The starting design is a 69-residue helical minibinder directed at a beta/gamma crystallin domain-containing protein from Streptomyces.

Target sequence: MKTRSTSRNIFRFVGVTAAAVVATLATSLPASAAVDRTDCGNRNDILKLETNTGNLCFANPGVADVAIYGVNVVRPNNYTVTIGYQYAIGSEVLWVTRHPGENWEAPMHKITRIVIWG

Starting design: ESQISDEEFDRFVEAFRRMMKRAAKKAGSKKSRKKARRKFADMFEKLIPRALKSGSLDEALEAAFRLLA

Structure prediction before any mutation:
Amino acid sequence: MKTRSTSRNIFRFVGVTAAAVVATLATSLPASAAVDRTDCGNRNDILKLETNTGNLCFANPGVADVAIYGVNVVRPNNYTVTIGYQYAIGSEVLWVTRHPGENWEAPMHKITRIVIWG
Amino acid sequence: ESQISDEEFDRFVEAFRRMMKRAAKKAGSKKSRKKARRKFADMFEKLIPRALKSGSLDEALEAAFRLLA
């Protein structure tokens, strides 16, 4: 059984148990490693999202399926990242890539996907 | 709204990461790995919206392969 970050994001999947996800399409490629959510501390080297409710930090190459609301700034720091996001409620998911140091100051409703390339 | 599963998205990203790493190895330097990473991330950004709307992630992967050939 693959262990992925999706099982710990209770606020996105209210009422969803940690054991529910089955990767039925695994007939081909192995799943990407999950991006690690970590404390920001004094770090300025990892992906930082500044939100209305505080800062969130993410480390290591991989993918995260997320539901992060009220994001105002994306700070890639040392990473190249691709973010899937919705500008407003009901908007389509748009995609943006930020390279190291390319801070993106853009209030948005929700981030739904994070890809860290390294 | 997107019509692909999380697993399909993960597979698509992993395929891109593999292509990125293969391209960087052919060039043989750490500068080439950084350049490949930037190029592949930009390419992914351009291709993924079309793939999601068409439902053809395999076609988007094939297009990426051709751009790298």

All structures and binding effects described here are computed predictions rather than measurements.

The binder lays two helices across the target's strands. From helix 1, Phe9, Val13, Phe16 and Arg17 cover a largely hydrophobic patch including target Val63, Trp95, Val115 and Trp117. Helix 2 shares both tryptophans and hydrogen-bonds to target Thr97 and His99. Every substitution is made in the binder, on the best design so far, called the working design.

We begin with glutamate 45 to methionine. The glutamate lies along target Trp95, Val96 and Thr97, hydrogen-bonding to the threonine's backbone and side chain. This variant's predicted binding is weaker than the starting design's. No reliable pose emerges, plausibly because methionine cannot replace those bonds.

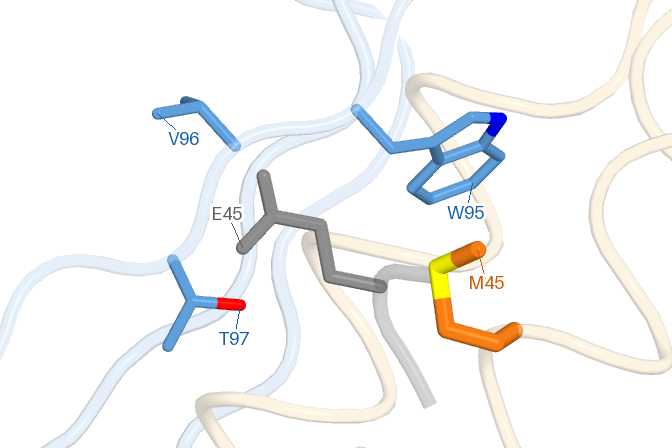
Glutamate 45 to methionine, with the old side chain gray, the new one orange, and target Trp95, Val96 and Thr97 blue. Here and below, any dashes link polar atoms that lie close in one sampled model; a bond that most other predictions lack is treated as absent in the text.

The next design combines glutamate 8 to glycine, aspartate 42 to asparagine and glutamate 45 to leucine. Glu8 has no lasting contact, while Asp42 bonds to target His99 and Glu45 to Thr97. If tested, it should come out far behind the working design. Its placement is uncertain. Losing the Thr97 bonds may contribute, and glycine may loosen helix 1.

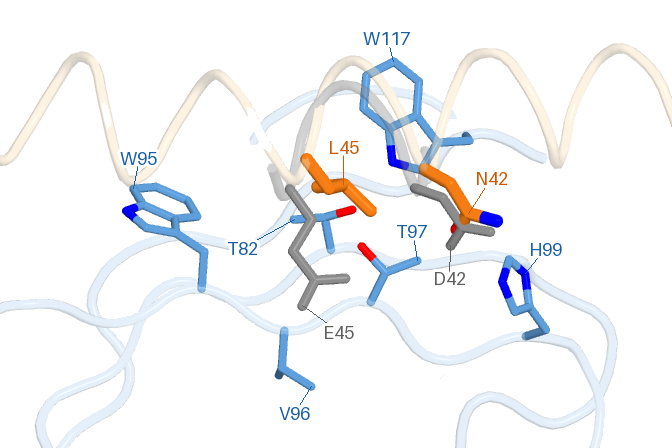
Glutamate 45 to leucine and aspartate 42 to asparagine, near target Trp95, Thr97 and His99.

Consider arginine 38 to aspartate, where the arginine rests against target His99. The prediction is improved binding, and this becomes the working design. Asp38 keeps that contact and hydrogen-bonds to target Thr80, as binder Arg37 now does too. Removing a bulky, positive neighbour may help Arg37 settle.

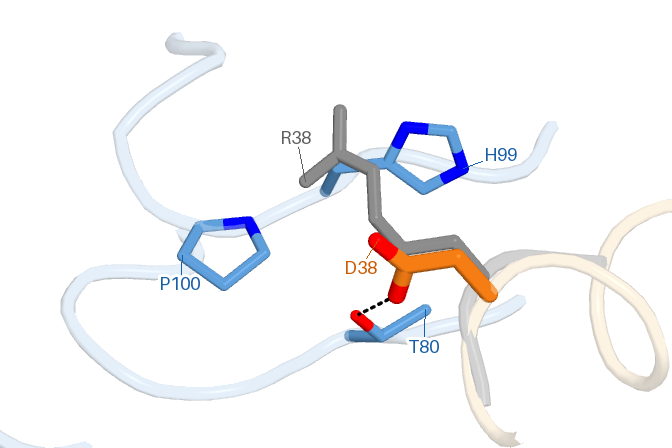
Arginine 38 to aspartate, beside target Thr80, His99 and Pro100.

Serine 2 to isoleucine changes a loop residue with no regular target partner. Carrying it, the binder is predicted to bind more weakly than the working design. The pose differs, but isoleucine finds no partner either, so the contacts leave this unexplained.

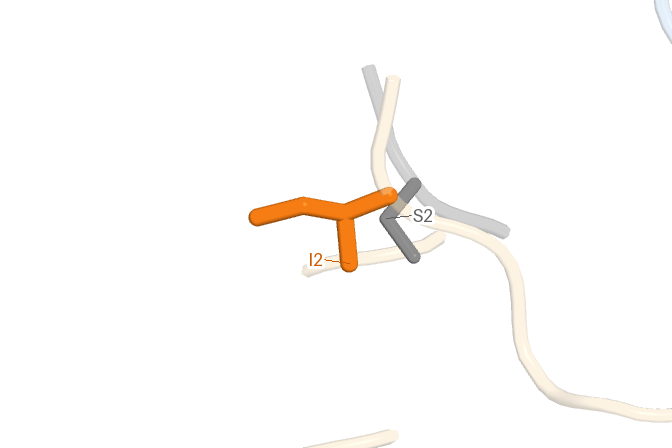
Serine 2 to isoleucine, with no target residue close enough to draw.

Now take glutamate 1 to tyrosine, isoleucine 48 to valine and glycine 55 to isoleucine. Of the three, only Ile48 engages the target, at Trp95. Computed binding is much weaker, with no dependable pose. Valine may cover the tryptophan less well, or the loop may need glycine's flexibility; the effects cannot be separated.

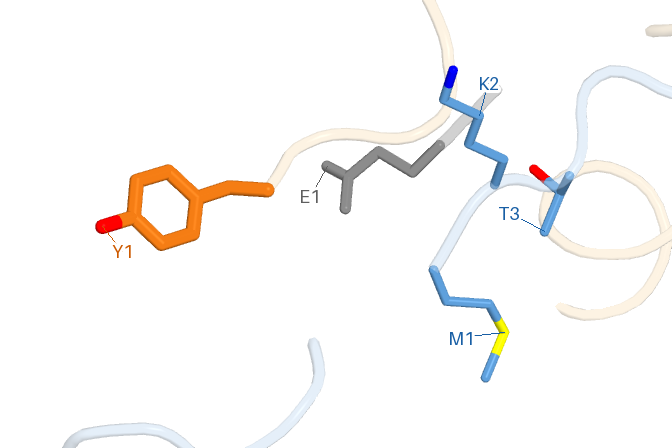
Glutamate 1 to tyrosine, near target Met1, Lys2 and Thr3.

Another design joins phenylalanine 9 to isoleucine, glutamate 45 to threonine and aspartate 58 to tryptophan. Phe9 touches target Val63, Trp95, Arg113 and Val115, Glu45 holds Thr97, and Asp58 has no partner. Versus the working design, it is predicted to bind worse. In a shifted pose, Ile9 loses both valines, and Thr45 bonds to the side chain of target Thr97 but not its backbone. Shorter reach is a plausible cause.

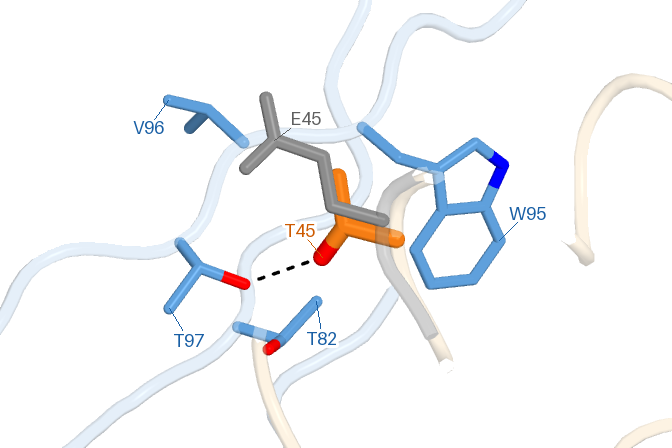
Glutamate 45 to threonine, beside target Trp95, Val96 and Thr97.

Next come glutamate 8 to arginine, arginine 18 to lysine and aspartate 38 to leucine. In the working design only Asp38 of these meets the target, at Thr80 and His99. This variant's modelled binding is far weaker. It has no convincing placement, and leucine's inability to bond to Thr80 is only one possible reason.

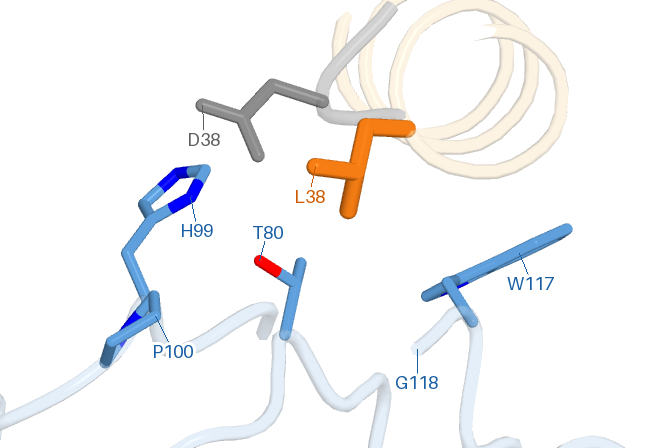
Aspartate 38 to leucine, near target Thr80, His99 and Trp117.

Arginine 37 to serine, aspartate 42 to glutamine and glutamate 45 to leucine all alter helix 2. Arg37 bonds to target Thr80 and Gly118 and leans on Trp117; the others bond to His99 and Thr97, respectively. In a test, this design would be expected to fall far behind the working design. No clear pose is found, perhaps because several polar anchors change together.

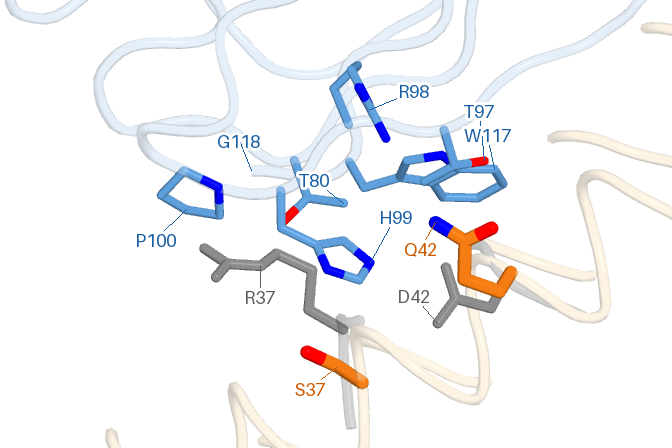
Arginine 37 to serine and aspartate 42 to glutamine, near target Thr80, His99 and Gly118.

Arginine 37 to histidine changes that same partner of target Thr80, Trp117 and Gly118 on its own. The prediction is impaired binding. The pose shifts, and histidine bonds to the Trp117 backbone but makes neither of arginine's hydrogen bonds. It is probably too short to bridge Thr80 and Gly118.

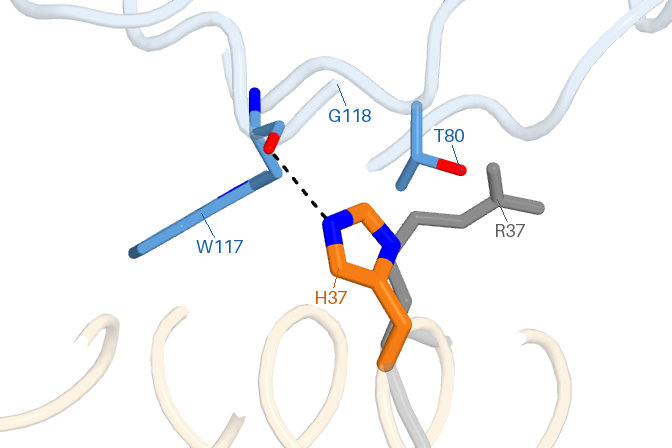
Arginine 37 to histidine, beside target Thr80, Trp117 and Gly118.

Now combine phenylalanine 9 to glutamate, leucine 52 to valine and leucine 57 to glutamine. Phe9 and Leu52 both touch target Trp95, whereas Leu57 makes no lasting contact. With these, the binder is expected to be weaker than the working design. It sits differently, with positions 9 and 52 disengaged and Gln57 bonded to target Arg113. Lost hydrophobic cover may outweigh the new bond.

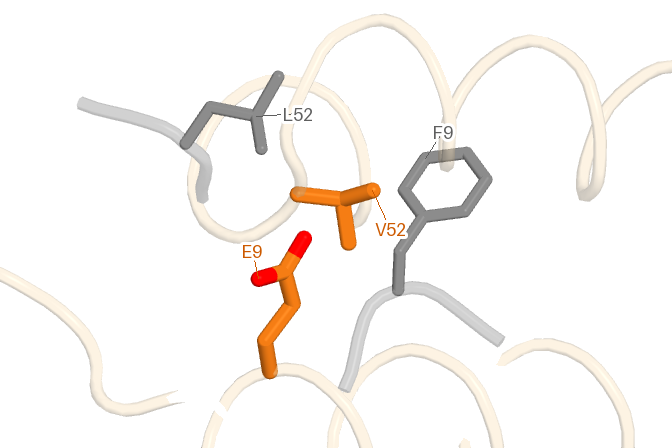
Phenylalanine 9 to glutamate and leucine 52 to valine, with no target residue in drawing range.

Methionine 43 to valine alters a helix 2 residue without a stable target contact. Computed binding is tighter, and the substitution is carried forward. The pose shifts, yet Val43 also lacks a partner, so direct contacts do not explain the gain.

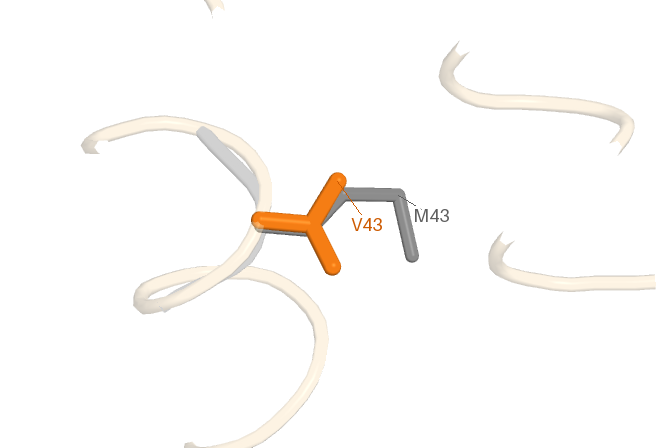
Methionine 43 to valine, with no target residue near enough to show.

The following design has glutamate 1 to asparagine, arginine 17 to phenylalanine and leucine 52 to glutamine. Glu1 is unengaged, Arg17 lies against target Trp117, and Leu52 against Trp95. Versus the working design, it is predicted to bind better, and all three are kept. As the pose shifts, Phe17 spreads over target Ala31, Ser32, Gly62, Val115 and Trp117, Gln52 adds a hydrogen bond to Trp95, and Asn1 grazes Glu92. Both the aromatic packing and the added bond may help.

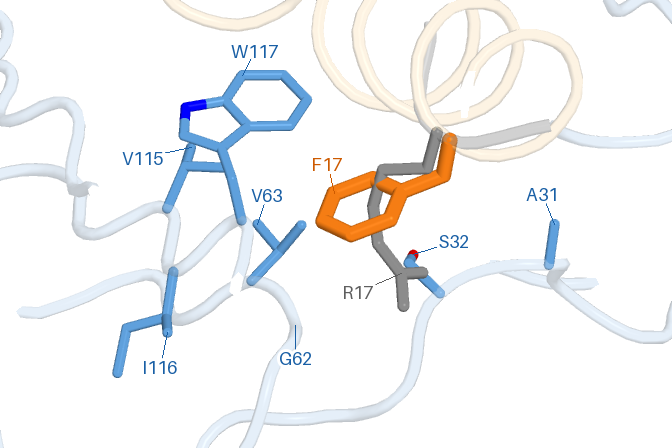
Arginine 17 to phenylalanine, among target Ala31, Ser32, Gly62, Val115 and Trp117.

Take glutamate 8 to glutamine, lysine 21 to glutamate and phenylalanine 40 to valine. Only Lys21 has a target partner, the backbone of Ala31. This variant's predicted binding is stronger, making it the working design. Val40 now meets target Trp117, Glu21 merely brushes Ser28, and Gln8 stays free. A better fit around Trp117 might offset lost Ala31 contacts, though no substitution is isolated.

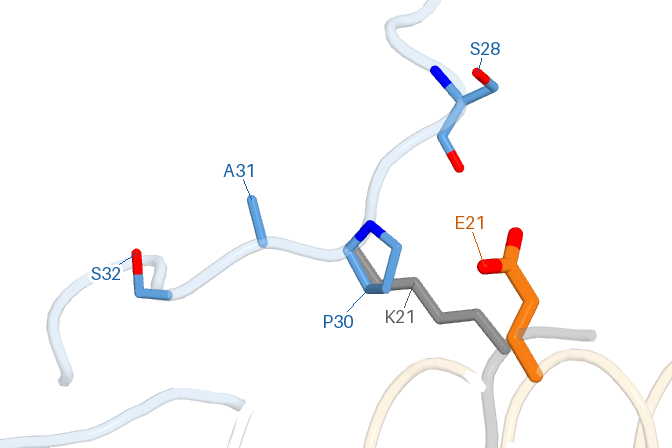
Lysine 21 to glutamate, near target Ser28, Pro30, Ala31 and Ser32.

Phenylalanine 9 to tyrosine, proline 49 to alanine and glutamine 52 to leucine all border target Trp95. Phe9 presses against it and Arg113, Pro49 skims it, and Gln52 hydrogen-bonds to it. If tested, this design should trail the working design by a wide margin. Packing looks similar, but Leu52 cannot make the hydrogen bond. That may contribute, although the contacts hardly explain so large a drop.

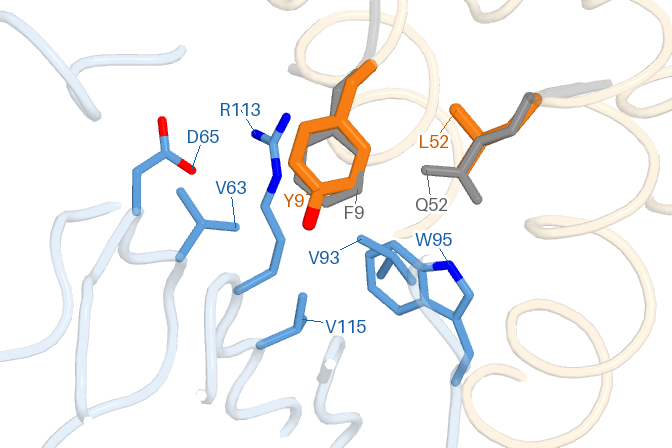
Phenylalanine 9 to tyrosine and glutamine 52 to leucine, around target Trp95 and Arg113.

Aspartate 38 to serine replaces a residue that bonds to target Thr80 and touches His99. The prediction is essentially unaltered binding, so Asp38 stays. Serine bonds to His99 instead, binder Arg37 loses its Thr80 bond, and binder Asp6 gains a salt bridge to target Arg8. This suggests that a small polar residue suffices here, even without a charge.

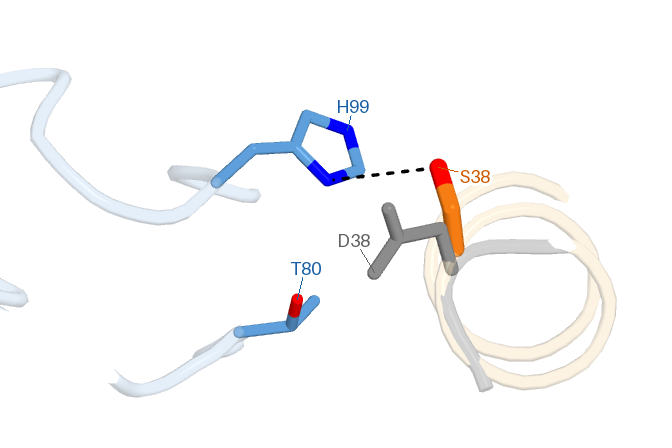
Aspartate 38 to serine, beside target Thr80 and His99.

Phenylalanine 44 to leucine replaces a ring contacting target Thr82, Trp95 and Trp117. Carrying it, the binder is predicted to be far weaker than the working design. Leucine reaches only Trp117, and binder Gln52 loses its packing against Trp95. The ring's breadth appears necessary to span both tryptophans.

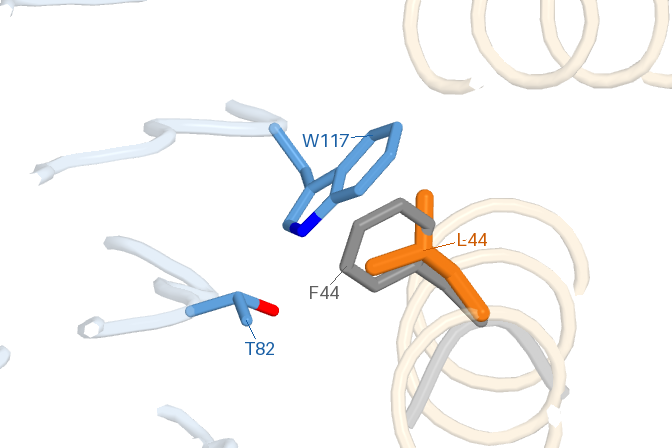
Phenylalanine 44 to leucine, beside target Thr82 and Trp117.

The best design overall thus differs from the start by Asn1, Gln8, Phe17, Glu21, Asp38, Val40, Val43 and Gln52. It is predicted to bind far better, with a confidently modelled interface.

Final design: NSQISDEQFDRFVEAFFRMMERAAKKAGSKKSRKKARDKVADVFEKLIPRAQKSGSLDEALEAAFRLLA

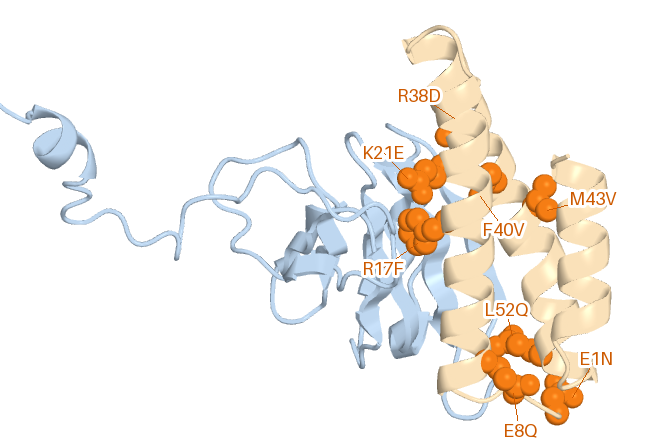
The final complex, with the target pale blue, the binder pale orange, and side chains that differ from the start as orange spheres.

For this target, the predictions favor hydrophobic cover over Trp95 and Trp117, edged by hydrogen bonds. On the binder, aromatic Phe44 spans both tryptophans. Phe9, Ile48 and hydrogen-bonding Gln52 surround target Trp95, while Phe16, Phe17 and Val40 surround Trp117, though none of these six is varied alone. At the edge, the favored binder residues are a long arginine at 37 for target Thr80 and Gly118, a small polar residue at 38, and glutamate at 45 for target Thr97, with Asp42 retained beside target His99. The predictions argue against shortening the side chain at 37 or 44, placing a bulky residue at 38, or making 45 hydrophobic.